User: The target is acyl-CoA dehydrogenase from Comamonadaceae.

Target sequence: MNLVSTGAFDRLQQALTAELLRTIKAELEKVEAPEDLVEQLTGSIGFAVASLIDDAAGFQTDGESVSPLLTFLTSEQTLEFCGGNSYMHEYVHRLLPKLFHSEG

Starting minibinder: GKLVKAVKAKTKAKLKVLRDAFRTEFKAIMKQERETRKELKENGVTGKDRKAILNEYLELANKSWADYMAKVAPVRAQHKVDMAEARAADSN

A model of the two together, with the target as the first chain:
Amino acid sequence: MNLVSTGAFDRLQQALTAELLRTIKAELEKVEAPEDLVEQLTGSIGFAVASLIDDAAGFQTDGESVSPLLTFLTSEQTLEFCGGNSYMHEYVHRLLPKLFHSEG
Amino acid sequence: GKLVKAVKAKTKAKLKVLRDAFRTEFKAIMKQERETRKELKENGVTGKDRKAILNEYLELANKSWADYMAKVAPVRAQHKVDMAEARAADSN
């Protein structure tokens, strides 16, 4: 298993961010949340979850600080990472308009 | 119809102004956070001290998003009213 940073990571983390936002949106729609609330919560929940994955928010478990490190399995032997922490949270609000059609 | 198209264009222009202003502010916050993350790494700042410093930027980003959504809400509400009036007028 090889840990590599080749430039493909940025495209992959953007795709994962979009999928995260789509998932949140779909779950909120299942409980019939009002449309404006769905957009607001998808943005805020997406940013919070992404910040946790990116280790910007940080967390600990059983008294130990743990740093998530996002990787993508791109082949049988290859884990792609960005050379450090991911930055999905920076993409959340750039991607939201693509999921929510503006009425204007 | 002509009236419906005018309402859509007006609302689109208003929302674009709000969206562009938010995107500029959010980008600036993220740039400062990114630069701060680099400085903290270079200075060996970790753990709770690192979290506390970075969380200030996350809170600024959350506030910026909430403020933006609060500005968008009345524009969308007025758009619904304007569209109903335009559709009725275009049908005559």
């Amino acid at each position: 298993m090889n840990l590599v940073s080749t430039g493909a990571f940025d495209r992959l983390q953007q795709a994962l961010t979009a999928e995260l936002l789509r998932t949140i949106k779909a779950e909120l729609e299942k409980v019939e949340a009002p449309e404006d609330l769905v957009e607001q919560l998808t943005g805020s929940i997406g940013f919070a979850v992404a910040s946790l994955i990116d280790d910007a928010a940080g967390f600990q478990t059983d008294g130990e600080s743990v740093s998530p490190l996002l990787t993508f399995l791109t082949s049988e032997q290859t884990l792609e990472f960005c050379g450090g922490n991911s930055y999905m949270h920076e993409y959340v609000h750039r991607l939201l308009p693509k999921l929510f059609h503006s009425e204007g | 119809g002509k009236l419906v198209k005018a309402v859509k264009a007006k609302t689109k222009a208003k929302l674009k102004v709000l969206r562009d202003a938010f995107r500029t502010e959010f980008k600036a916050i993220m740039k400062q956070e990114r630069e701060t993350r680099k400085e903290l790494k270079e200075n060996g700042v970790t753990g709770k001290d690192r979290k506390a410093i970075l969380n200030e930027y996350l809170e600024l980003a959350n506030k910026s998003w909430a403020d933006y959504m609060a500005k968008v809400a009345p524009v969308r509400a007025q758009h619904k009213v304007d569209m109903a009036e335009a559709r009725a007028a275009d049908s005559n």

Expert: All structures and effects of sequence changes here are computed predictions, not measurements.

User: Explain what N62E+R76E does to the binder's binding.

Expert: It is predicted to impair binding. Binder N62 rests against target F47, and binder R76 forms salt bridges with target D36 and E39. The variant has no reliable pose. Burying a charge beside the ring or placing acid against acid could be responsible. The starting design remains the parent.

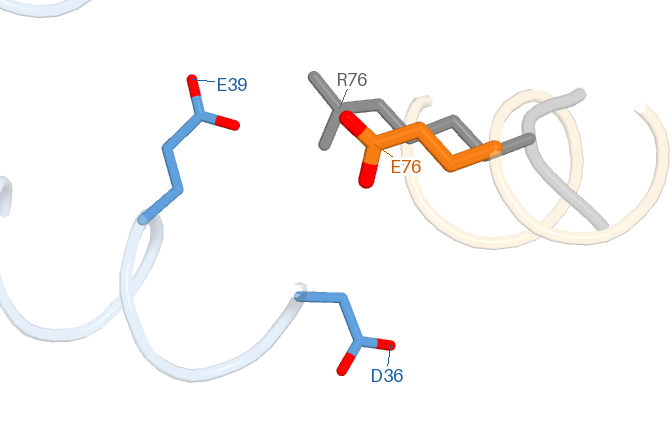
R76E beside target D36 and E39, with the old side chain gray, the new one orange and target residues blue. Throughout, dashed lines are the polar contacts of just the one model drawn; a bond that most other predictions lack is treated as absent in the text.

User: Would M69R tighten or loosen the grip on the target?

Expert: Loosen it, by prediction. Binder M69 lies against target E39 and Q40, and the variant cannot be placed with confidence. Despite the nearby acid, this spot seems to prefer methionine's nonpolar packing to a charged group.

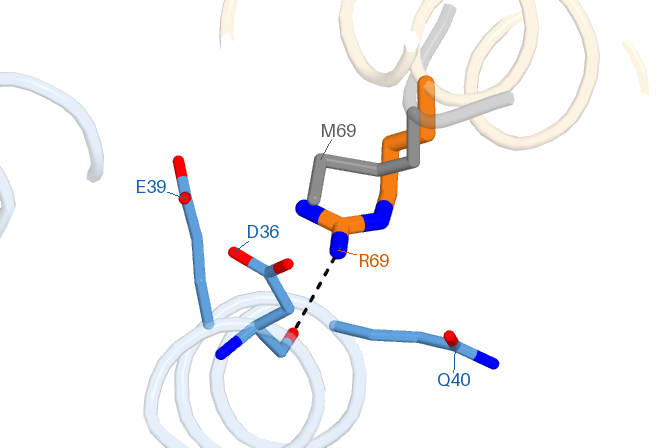
M69R beside target D36, E39 and Q40.

User: Is E33L expected to increase affinity?

Expert: Yes, an increase is expected, and this variant becomes the parent. Binder E33 hydrogen-bonds to target H89, whereas leucine only grazes target A56. Binder R50 leaves target D55 for the A57 backbone, while binder K51 and L54 gain contact with target F59 and A57, respectively. Removing the charge may help this target loop settle against the binder.

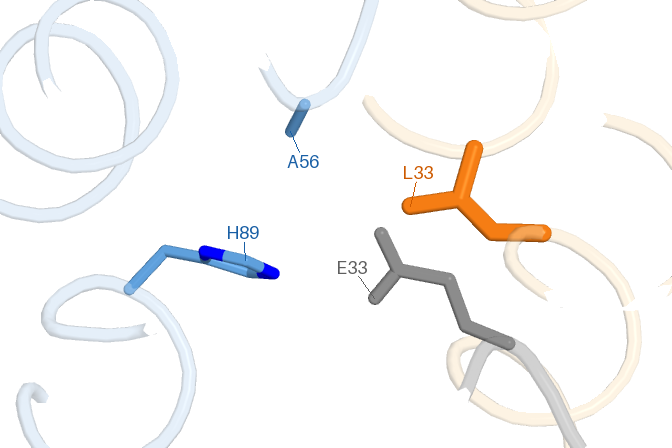
E33L beside target A56 and H89.

User: What does R23F+M69R do to binding?

Expert: It greatly impairs predicted binding, leaving no dependable pose. Binder R23 only brushes target R94, while binder M69 packs against target E39 and Q40. M69R is unfavorable alone, making it the likelier cause.

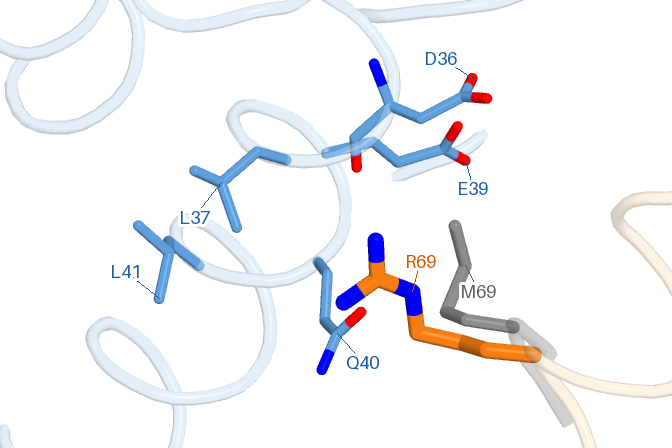
M69R overlaid on the parent's pose, near target D36, E39 and Q40.

User: Would F22V+R76S tighten or loosen the grip?

Expert: Loosen it considerably, the model predicts. Binder F22 leans on target H93, and in this parent R76 pairs with target E39 and hydrogen-bonds to target H101. The shorter side chains probably cannot reach those partners, but no trustworthy pose shows this.

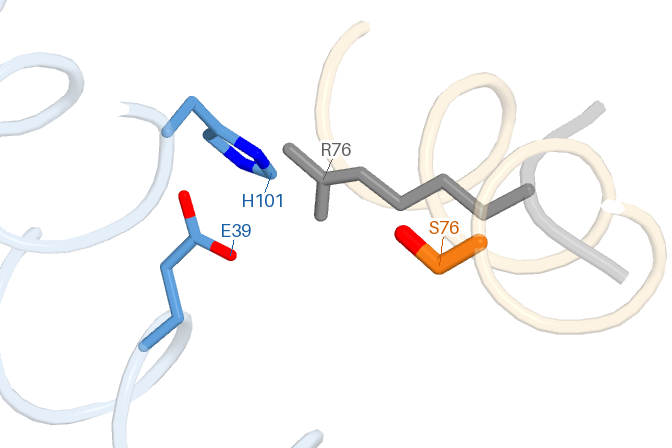
R76S beside target E39 and H101.

User: Is L58I+W65T expected to increase affinity?

Expert: No; a large decrease is expected. Binder L58 contacts target F47, S51 and A56. Binder W65 spans target Q40, G43, S44, H93 and L96, and hydrogen-bonds to the Q40 backbone. The variant's placement is uncertain, but threonine seems too small to cover that surface, and isoleucine's branching may also fit poorly.

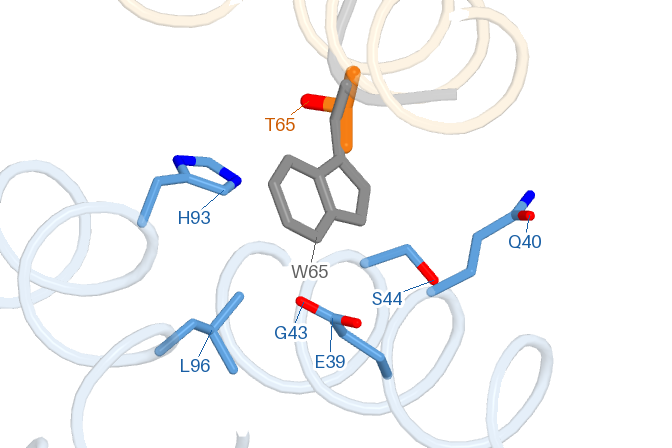
W65T overlaid on the parent's pose, near target Q40, G43, S44, H93 and L96.

User: Explain what R23F+N62Q does to binding.

Expert: It enhances predicted binding, and both replacements carry forward. Binder F23 packs against target H93 and R94, where arginine hardly made contact. Binder Q62 keeps asparagine's contact with target S44, adds a hydrogen bond to its backbone and reaches target F47. Both the aromatic ring and the longer neutral amide may contribute.

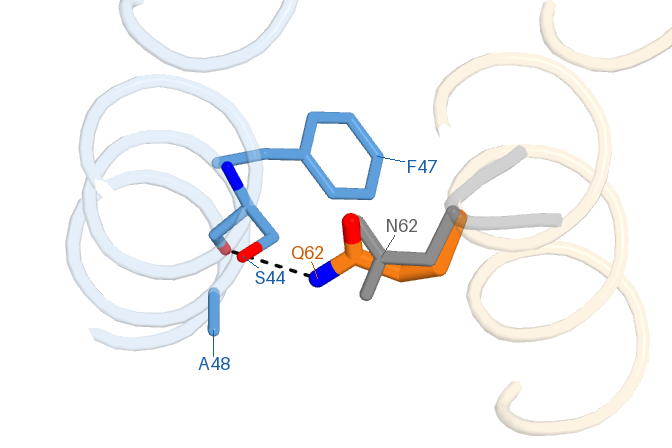
N62Q beside target S44, F47 and A48.

User: Would R50A tighten or loosen the grip?

Expert: Neither, likely, according to the prediction, so the parent stays. Binder R50 hydrogen-bonds to the backbone of target A57, which alanine merely skims, while binder L58 gains contact with target S51. That hydrogen bond appears dispensable.

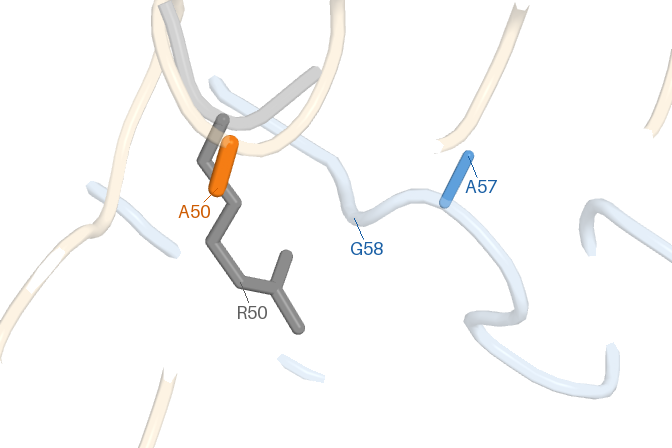
R50A beside target A57 and G58.

User: Is Q62K+W65H expected to raise affinity?

Expert: No; a steep drop is expected, with no reliable pose. Binder Q62 and W65 hydrogen-bond to the target backbone at S44 and Q40 and pack along that helix. Histidine offers less surface than tryptophan, and lysine could bury a charge beside target F47; either may matter.

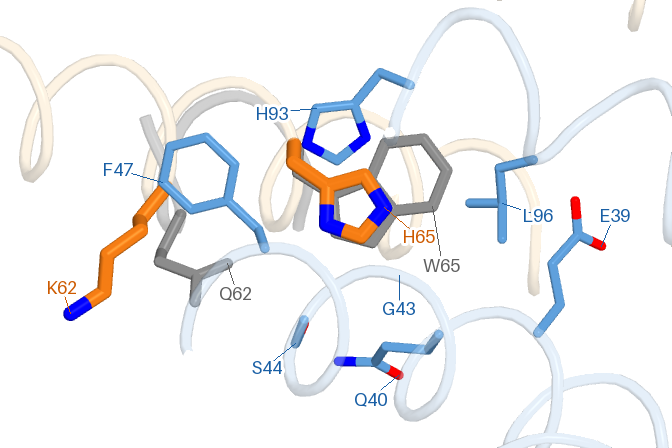
Q62K+W65H near target Q40, S44, F47, H93 and L96.

User: What does K27D+E85K do to binding?

Expert: It is predicted to enhance binding, and this variant becomes the parent. Binder K27 sits near the likewise positive target R94, whereas aspartate forms a salt bridge with it. Binder position 85 has no stable target contact either way, so the reversal at 27 is the plausible cause, though untested alone. The gain comes despite losing a salt bridge between binder R37 and target D55.

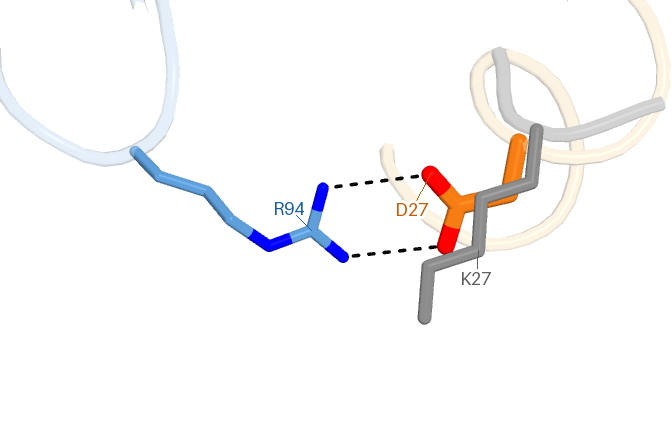
K27D beside target R94.

User: Would F26Y+L58W tighten or loosen the grip?

Expert: Loosen it sharply, as modelled. Binder F26 nestles among target F47, E90 and H93, and binder L58 also meets F47. No convincing pose emerges; the added hydroxyl, the bulky indole or both may crowd this patch.

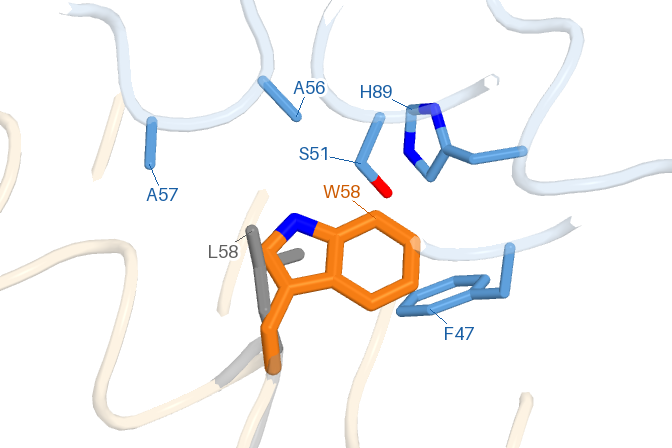
L58W overlaid on the parent's pose, near target F47, S51 and A56.

User: Is F22L+R34E expected to increase affinity?

Expert: No; a large decrease is expected, and the pose is unresolved. Binder F22 contacts target H93, and binder R34 forms a salt bridge with target E90. Leucine removes a flat ring and glutamate would face a like charge, but their effects cannot be separated.

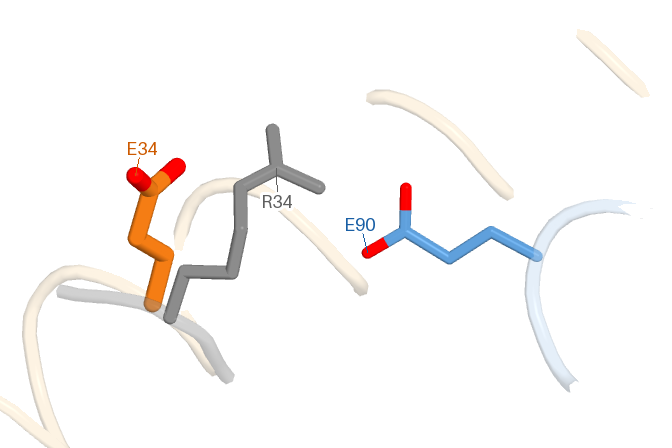
R34E overlaid on the parent's pose, near target E90.

User: Explain what K51Q+R76E does to binding.

Expert: It leaves predicted binding about unchanged, and the parent stays. Binder Q51 rests on target G58, which lysine only brushed, and binder K48 gains contact with target Q60. Binder E76 loses arginine's salt bridges to target D36 and E39 and sits near the latter's like charge. Either those bridges matter little or the new packing compensates. This casts some suspicion on N62E in the earlier N62E+R76E variant.

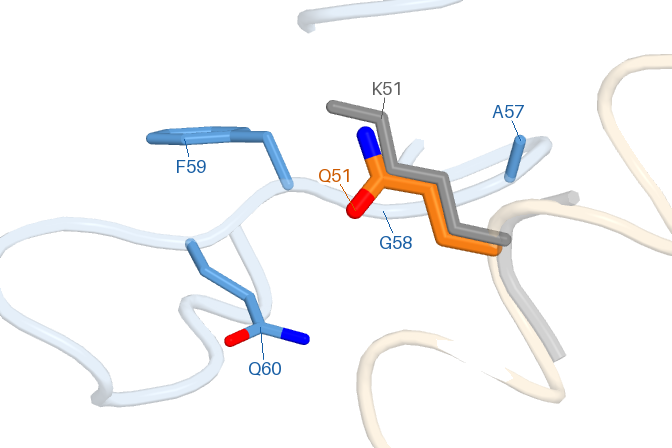
K51Q beside target A57, G58, F59 and Q60.

User: Would R34N+K48H tighten or loosen the grip?

Expert: Neither, in the prediction, so neither replacement is kept. Binder N34 hydrogen-bonds to target E90 in place of the salt bridge, and binder H48 gives up a faint contact with target Q60. A neutral hydrogen-bond donor seems sufficient at binder position 34.

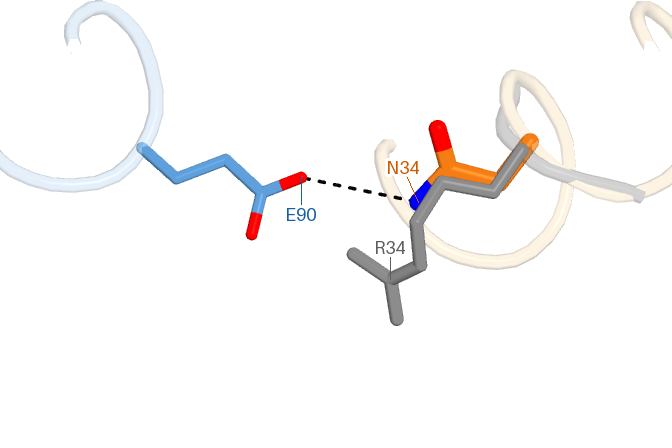
R34N beside target E90.

User: Is F26L+L58K expected to raise affinity?

Expert: No; a large fall is expected. Binder F26 and L58 both pack against target F47, and the variant has no dependable pose. Shrinking one side chain and charging the other probably disrupts this hydrophobic cluster.

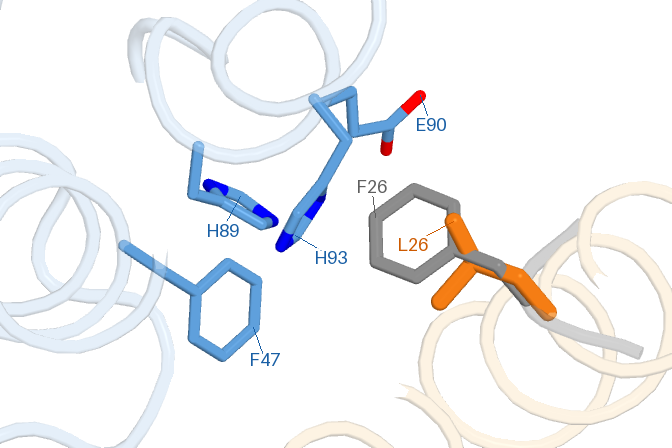
F26L overlaid on the parent's pose, near target F47, H89, E90 and H93.

User: What does M30E+Q62T do to binding?

Expert: It impairs predicted binding. Binder M30 packs against target F47 and E90; glutamate gains a hydrogen bond to target H89 but leaves F47 and brings its charge close to E90. Binder T62 loses glutamine's backbone hydrogen bond and scarcely reaches target S44 and F47. Repulsion and thinner packing plausibly outweigh the new bond.

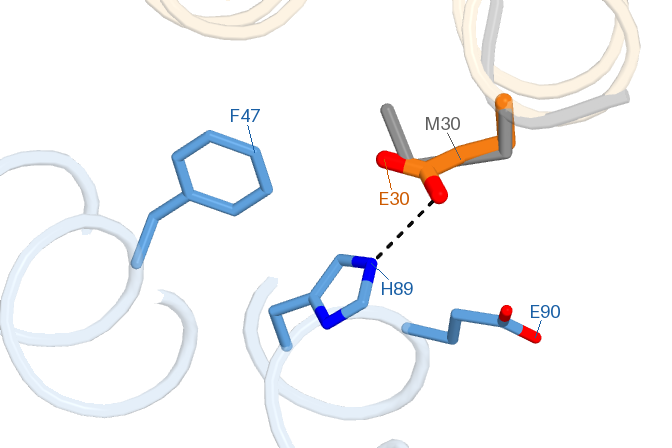
M30E beside target F47, H89 and E90.

User: Which design ranks best overall?

Expert: The one carrying R23F+K27D+E33L+N62Q+E85K, which is predicted to bind far better than the start and has a confidently modelled interface.

Its sequence: GKLVKAVKAKTKAKLKVLRDAFFTEFDAIMKQLRETRKELKENGVTGKDRKAILNEYLELAQKSWADYMAKVAPVRAQHKVDMAKARAADSN

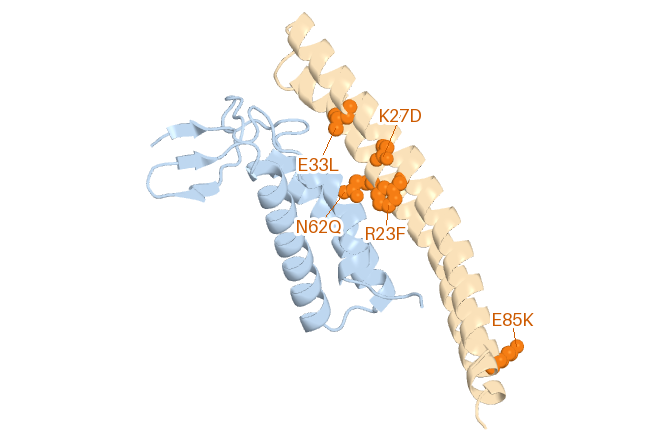
The final complex, with the target pale blue, the binder pale orange and side chains that differ from the start as orange spheres.

User: What does this target want from a binder?

Expert: The predictions favor a closely fitted, largely nonpolar face over target F47 and H93. The binder's first helix supplies aromatic F22, F23 and F26 alongside M30. Its second supplies medium-sized L58, broad W65 and flexible M69, with the neutral amide of Q62 reaching the target backbone. Around these, they favor leucine over glutamate at binder 33, an acid at 27 facing target R94, and a hydrogen-bond donor at 34 facing target E90. Binder positions 48, 50, 51 and perhaps 76 look more tolerant.

They disfavor arginine at binder 69, smaller side chains at 22 or 65, reshaping 26 or 58, charges at 30, 58 or 62, and an acid at 34. Apart from M69R, these warnings come from paired replacements, so each position's share remains an inference.